Scientist: Which surface of this bacterial toxin does the binder, a nanobody, cover?

The toxin sequence is: MKSKIIYRFDPEKNTLLINKRGISFEEIISILEATGPIDVISHPNIKKYPKQEMYVIEIDSYIYLVPFVREKNSIFLKTVFPSRKATKKYLSEVIKYV

The starting nanobody is: EVQLLESGGGLVQPGGSLRLSCAASGRTSSIYSMGWFRQAPGKGREFVATIFVRYGRTYYGDSVKGRFTISRDNSKNTAYLQMNSLRAEDTAVYYCAAALYPWGAGREPDEYDYWGQGTQVTVSS

Predicted complex (target, then binder):
């Protein structure tokens, strides 16, 4: 069965992310399709980003936040960035046992 | 492609309990999340609860938090809504919904791709 294209992104932004962080939107999409996000959260700056939601994704024992917007029949991925606060929140169970 | 069948609705006294079931069939392995919404006469659909299938994370509407519990039996492809401490204002048609993609946080009706036909819950003396 042929896969439906749901996730979209800006190719120029993807190139910048690969160069800056070593992470591509293709890698993010693979995770979203395989397992989905751990969570979907609101952007903490509701004044500047009043409707901005973000995926919570784990890569190599660290949490990344992926701002996205829903288009008509797709999801547009805006960027990806690591979060120390979210890493502590979503992966703290491992720390407690050690 | 996905069919949803609700059951378990009925008439119950205030303070009572009911358990709703939503059996999914069809492309059930593609389901990302399942949720419950309700609609009272003359009102829009109100968010009740959602569950993320893979991670089991749950969210609740403010009006039901602490009284209702959503759960899922993956082996039966069935979501449940345990409703305790029922009140007259819980009277509504309850709808099961399923999403194939993470369109959002699961709190809005337009984030769901498939809907059941609904089951009536009436809380009355």
């Amino acid at each position: 069965m042929k896969s439906k294209i749901i996730y979209r992104f800006d190719p120029e932004k993807n190139t910048l992310l690969i160069n800056k962080r070593g992470i591509s939107f293709e890698e993010i999409i693979s995770i979203l399709e395989a397992t989905g996000p751990i969570d979907v959260i609101s952007h903490p700056n509701i004044k500047k980003y009043p409707k901005q939601e973000m995926y919570v994704i784990e890569i190599d024992s660290y949490i990344y936040l992926v701002p996205f917007v829903r288009e008509k029949n797709s999801i547009f991925l805006k960027t990806v960035f690591p979060s120390r606060k979210a890493t502590k929140k979503y992966l703290s169970e491992v720390i407690k046992y050690v | 492609e996905v069919q949803l069948l609700e059951s378990g609705g009925g008439l119950v006294q205030p303070g009572g309990s009911l358990r709703l079931s939503c059996a999914a069939s069809g492309r059930t392995s593609s389901i990302y999340s399942m949720g419950w919404f309700r609609q009272a006469p003359g009102k829009g659909r109100e968010f009740v609860a959602t569950i993320f299938v893979r991670y089991g994370r749950t969210y609740y509407g403010d009006s039901v938090k602490g009284r209702f519990t959503i759960s899922r039996d993956n082996s039966k492809n069935t979501a449940y809504l345990q409703m305790n401490s029922l009140r007259a204002e819980d009277t509504a048609v309850y709808y099961c919904a399923a999403a194939l993609y993470p369109w959002g946080a699961g709190r809005e009706p337009d984030e769901y791709d498939y809907w059941g036909q609904g089951t009536q819950v009436t809380v009355s003396s």

Colleague: It covers a stretch from target Thr35 to Val40, where a helix runs through a loop into a strand, and a neighbouring patch around Arg70. Numbering is sequential along each chain, not an antibody scheme. None of these binders has been made or tested; structures and outcomes alike are predictions.

Scientist: What does the first candidate, p.Tyr32Trp/p.Phe52Leu, do?

Colleague: It comes out ahead in the prediction and becomes the working design. In CDR1, Trp32 keeps tyrosine's contacts with target Gly36 and Pro37, and its larger ring reaches Val40. In CDR2, Phe52 lay against target Asp39 and Val40, whereas leucine only grazes Ile38 and Asp39. Neither mutation can be credited separately.

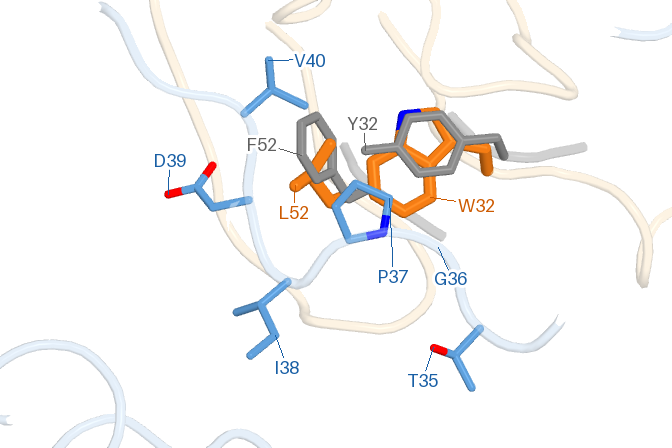
The p.Tyr32Trp/p.Phe52Leu sites beside target Thr35 to Val40, with old side chains gray, new ones orange and target residues blue. Only one of the repeated predictions is pictured each time, with dashes for its possible hydrogen bonds; some don't hold up in repeat predictions, and the text doesn't count them.

Scientist: And p.Tyr59Glu, in CDR2?

Colleague: It scores far below the working design. Binder Tyr59 hydrogen-bonds to target Asp39; with glutamate, no reliable binding arrangement emerges. Replacing a hydrogen-bond donor with a negative charge beside another acid probably explains this.

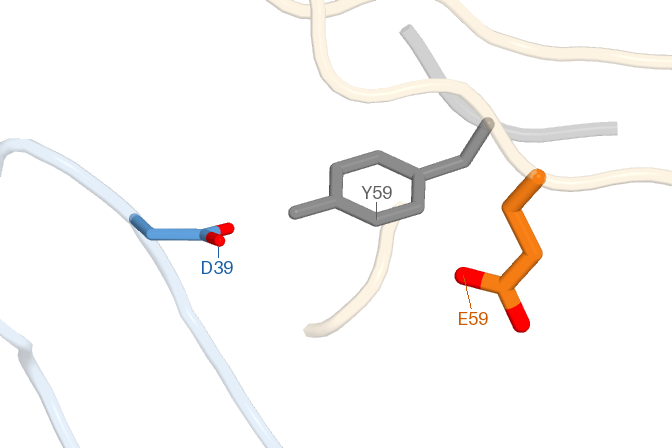
The p.Tyr59Glu site with target Asp39.

Scientist: How about p.Arg54Asn/p.Ala105Lys?

Colleague: This pair scores above the working design, and both mutations are carried forward. In CDR2, Arg54 rested against target Thr35, while asparagine hydrogen-bonds to its backbone. In CDR3, Ala105 touched target Val40; lysine keeps that contact, reaches Glu53 and hydrogen-bonds to Ser42. A long, positive side chain plausibly suits that acidic neighbourhood, though either mutation could supply the gain.

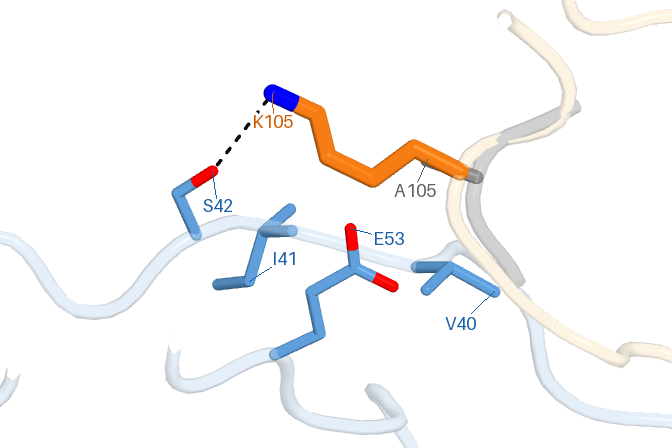
The p.Ala105Lys site with target Val40, Ser42 and Glu53.

Scientist: What happens in CDR3 with p.Pro102Tyr/p.Trp103Tyr?

Colleague: The candidate falls far behind in the prediction. Binder Tyr102 keeps proline's backbone hydrogen bond to target Tyr55 but no longer nestles against that residue, touching Gly36 and Pro37. Binder Trp103 spanned target Ile6, Arg70, Asn73, Ser74 and Ile75; tyrosine meets only Ile5 and Arg70. Both the smaller ring and the loss of proline's stiffness may matter.

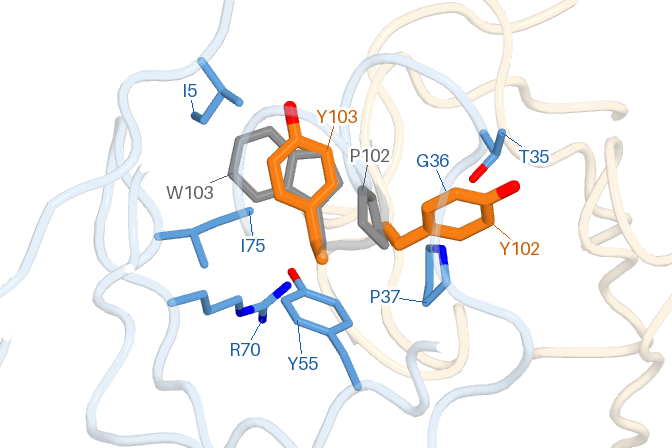
The p.Pro102Tyr/p.Trp103Tyr sites with target Pro37, Tyr55, Arg70 and Ile75.

Scientist: What about p.Trp32Glu/p.Pro102Trp?

Colleague: That scores far below the working design, with no dependable placement on the toxin. A charge replaces the ring covering target Gly36, Pro37 and Val40, and a bulky ring replaces the compact proline against target Pro37 and Tyr55. Either could spoil the fit.

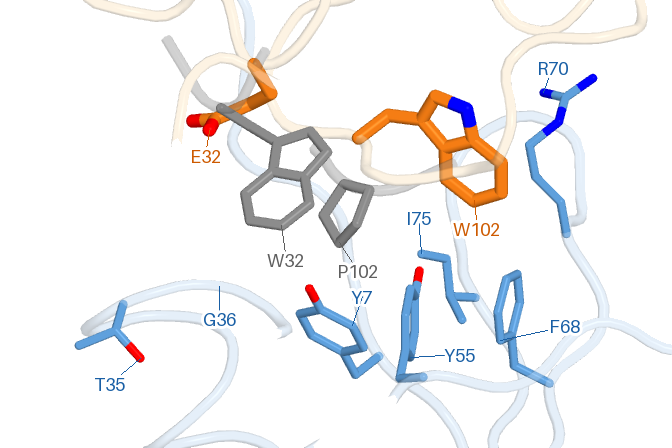
The p.Trp32Glu/p.Pro102Trp sites with target Gly36, Tyr55 and Phe68.

Scientist: Where does p.Tyr55Asn/p.Arg57Trp land?

Colleague: Far behind in the prediction, and the nanobody shifts position. In CDR2, binder Tyr55 lay across target Thr35, Pro37 and Ile38, hydrogen-bonding to Thr35 and the Gly36 backbone. Asparagine offers just a hydrogen bond to the Ile38 backbone. Binder Arg57 formed salt bridges with target Asp39 and Glu93, while tryptophan retains only the contact with Tyr90. Lost ring coverage and lost charge pairing are both plausible causes.

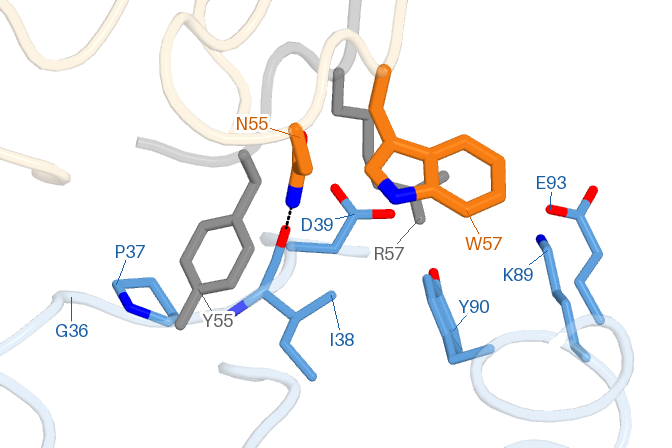
The p.Tyr55Asn/p.Arg57Trp sites with target Pro37, Ile38, Asp39, Tyr90 and Glu93.

Scientist: And p.Leu52Phe, restoring the original residue?

Colleague: It scores about level, so leucine stays. Phenylalanine again lies against target Asp39 and Val40, where leucine skims Ile38 and Asp39. The extra contact brings no clear predicted benefit.

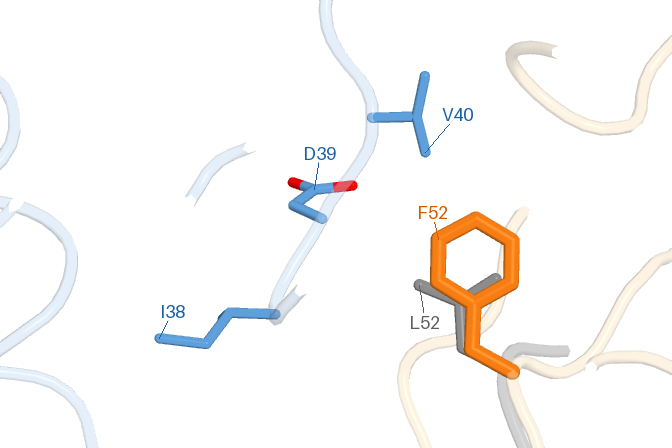
The p.Leu52Phe site with target Ile38, Asp39 and Val40.

Scientist: How does p.Gly104Asp/p.Asp110Leu fare, in CDR3?

Colleague: It comes out far behind, and the prediction cannot place the binder with confidence. Binder Gly104 sits just within reach of target Val40, Glu53 and Phe68, so aspartate might crowd them or repel Glu53. Binder Asp110 makes a backbone hydrogen bond to target Arg70, and leucine removes a negative charge near that arginine. The two effects cannot be separated.

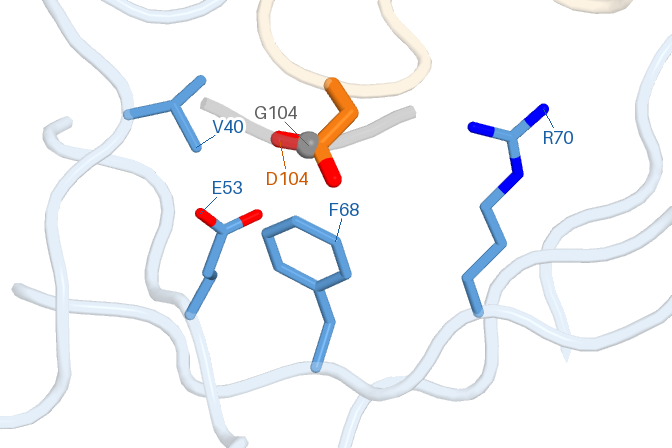
The p.Gly104Asp site with target Val40, Glu53, Phe68 and Arg70.

Scientist: What does p.Trp103Gln do?

Colleague: It scores far below the working design. Glutamine touches target Ile5, hydrogen-bonds to Arg70 and makes a backbone hydrogen bond to target Tyr55, but abandons tryptophan's contacts with Ile6, Asn73, Ser74 and Ile75. As with tyrosine here, coverage shrinks, suggesting that the broad ring matters more than added polar bonds.

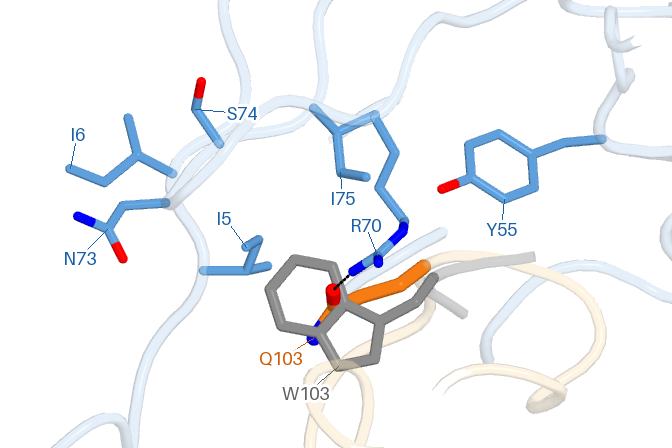
The p.Trp103Gln site with target Ile6, Arg70, Asn73, Ser74 and Ile75.

Scientist: And p.Gly104Ser/p.Glu111Gln?

Colleague: The prediction puts it far behind, without a trustworthy arrangement for the complex. In CDR3, binder Glu111 lies near target Glu53, so neutralizing it might be expected to ease repulsion. But serine also adds a side chain beside target Val40 and Phe68. Position 104 may lack room or need glycine's backbone freedom, although the glutamine could also be responsible.

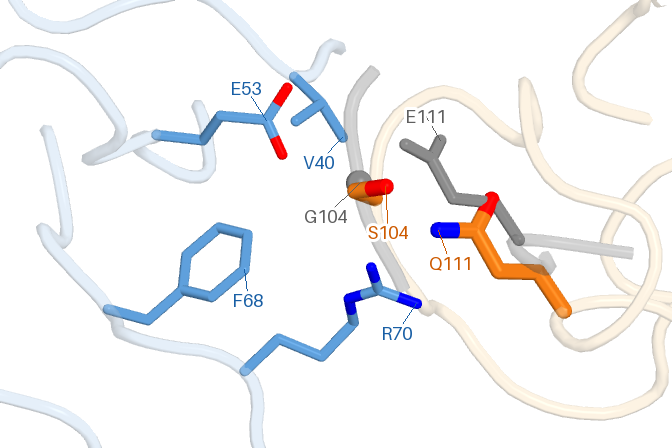
The p.Gly104Ser/p.Glu111Gln sites with target Val40, Glu53, Phe68 and Arg70.

Scientist: What about p.Arg57Tyr/p.Lys105Leu?

Colleague: It scores below the working design. Binder Tyr57 still contacts target Asp39 and Tyr90 but cannot form arginine's salt bridges. Binder Leu105 touches target Val40, Ile41 and Glu53, losing lysine's hydrogen bond to Ser42. Binder Tyr55 also parts from target Thr35 and Pro37. Uncharged contact seems a poor substitute for at least one of these basic residues.

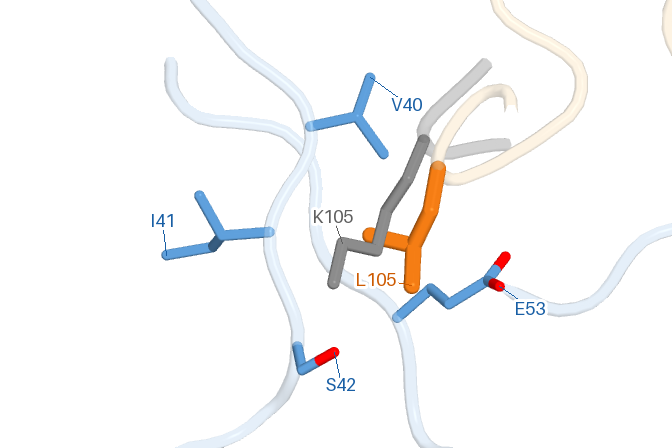
The p.Lys105Leu site with target Val40, Ile41, Ser42 and Glu53.

Scientist: And p.Arg57Glu alone?

Colleague: This one comes out far behind in the prediction. The salt bridges to target Asp39 and Glu93 give way to a negative charge against Asp39. The nanobody moves, and its Tyr55 loses target Thr35 and Pro37. Along with the tryptophan and tyrosine candidates, this suggests that position 57 needs positive charge.

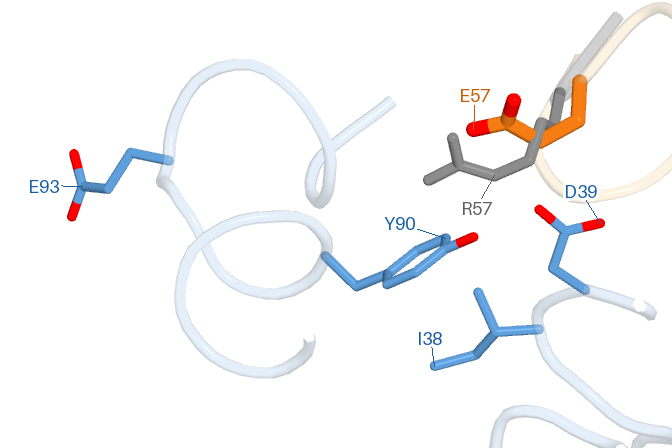
The p.Arg57Glu site with target Asp39, Tyr90 and Glu93.

Scientist: What happens with p.Trp32Tyr, back to the starting residue?

Colleague: It scores above the working design and takes its place. Tyrosine keeps target Gly36 and Pro37 but gives up Val40. Meanwhile, binder Asn54 settles against target Thr35, and binder Arg57 gains a hydrogen bond to the target Ile38 backbone. The smaller ring may let CDR2 seat better. Since neither starting residue does worse when restored here, the first candidate's gain remains unexplained.

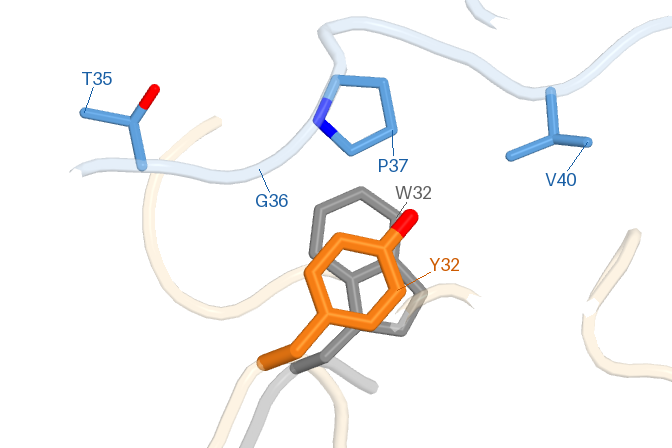
The p.Trp32Tyr site with target Gly36, Pro37 and Val40.

Scientist: How does p.Leu52Thr/p.Tyr55Phe compare?

Colleague: It comes out roughly even in the prediction and is not kept. Binder Leu52 only brushed target Pro37 and Ile38, and threonine makes no lasting contact. Binder Phe55 loses the hydrogen bond to target Thr35 but still covers Thr35, Pro37 and Ile38, which may be what counts.

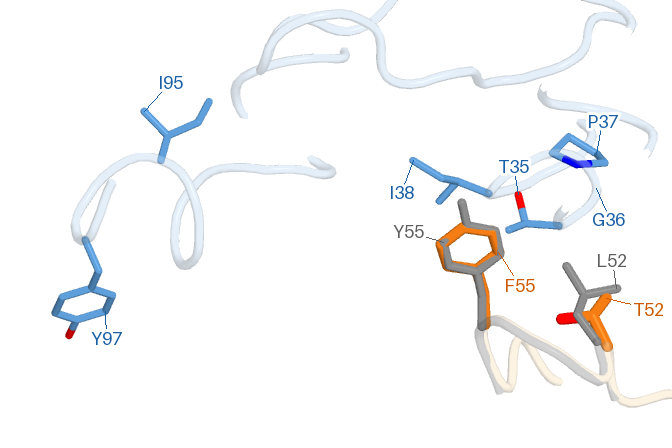
The p.Leu52Thr/p.Tyr55Phe sites with target Thr35, Pro37 and Ile38.

Scientist: And p.Leu52Arg/p.Gly104Asn?

Colleague: It scores far below the working design, with no convincing docked structure. Arginine brings length and charge near target Pro37 and Ile38, and asparagine adds bulk near target Val40, Glu53 and Phe68. Every replacement of binder Gly104 so far fares badly, but always alongside another mutation, so glycine's importance remains an inference.

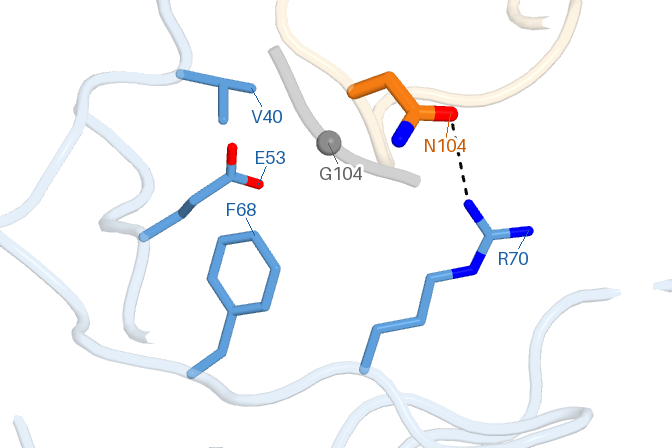
The p.Gly104Asn site with target Val40, Glu53, Phe68 and Arg70.

Scientist: What about p.Tyr55Phe by itself?

Colleague: It scores about the same, and tyrosine stays. The ring still covers target Thr35, Pro37 and Ile38, although the hydrogen bond to Thr35 disappears, as does binder Asn54's close fit against that residue. The hydroxyl appears dispensable.

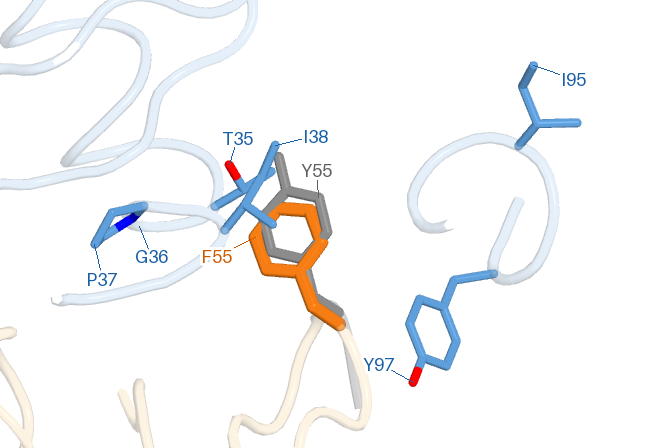
The p.Tyr55Phe site with target Thr35, Pro37 and Ile38.

Scientist: And p.Leu52His/p.Tyr101Trp?

Colleague: The pair comes out behind in the prediction. Histidine, like leucine, makes only glancing contact, now with target Ile38 and Asp39. In CDR3, Trp101 keeps tyrosine's contact with target Ile6 and adds Lys2 and Tyr7. These contacts do not explain the decline.

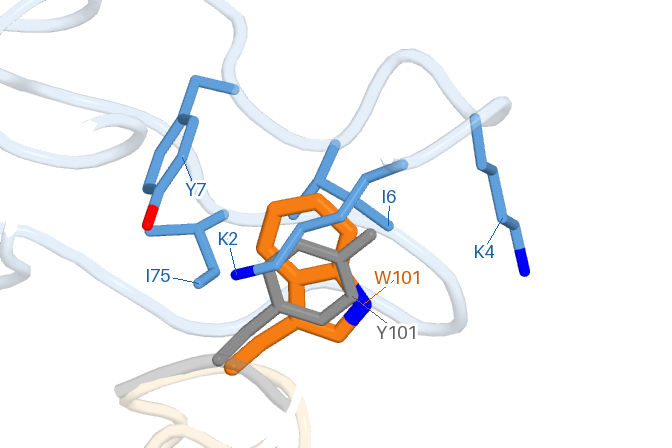
The p.Tyr101Trp site with target Lys2, Ile6 and Tyr7.

Scientist: Which design is best overall?

Colleague: The one carrying p.Phe52Leu/p.Arg54Asn/p.Ala105Lys, with Tyr32 restored. It scores far above the start, with a confidently predicted interface.

Its sequence is: EVQLLESGGGLVQPGGSLRLSCAASGRTSSIYSMGWFRQAPGKGREFVATILVNYGRTYYGDSVKGRFTISRDNSKNTAYLQMNSLRAEDTAVYYCAAALYPWGKGREPDEYDYWGQGTQVTVSS

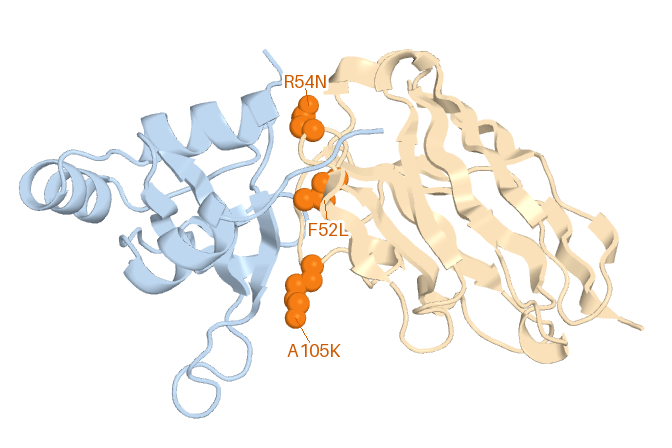
The final complex, with the target pale blue, the binder pale orange and side chains that differ from the start as orange spheres.

Scientist: So what does this target want from a binder?

Colleague: The predictions favor rings over the target's Thr35 to Ile38 stretch: tyrosine rather than tryptophan at binder position 32, and tyrosine or phenylalanine at 55. Around target Asp39 and Glu93, they favor positive charge and hydrogen-bond donors, supplied by binder Arg57 and Tyr59. Binder Trp103 provides the broad ring for the patch around target Arg70 and Ile75.

Binder Asn54, bonding to the target Thr35 backbone, and Lys105, reaching target Ser42 and Glu53, are favored as a pair. Paired mutations also suggest keeping the binder's compact Pro102 and Gly104, and its Asp110, which forms a salt bridge with target Arg70 in the final model. Binder position 52 seems tolerant of leucine, phenylalanine or threonine.

The predictions argue against acids facing target Asp39, smaller side chains at binder position 103 and, less certainly, any side chain at 104. Added bulk or contact does not by itself improve predicted binding.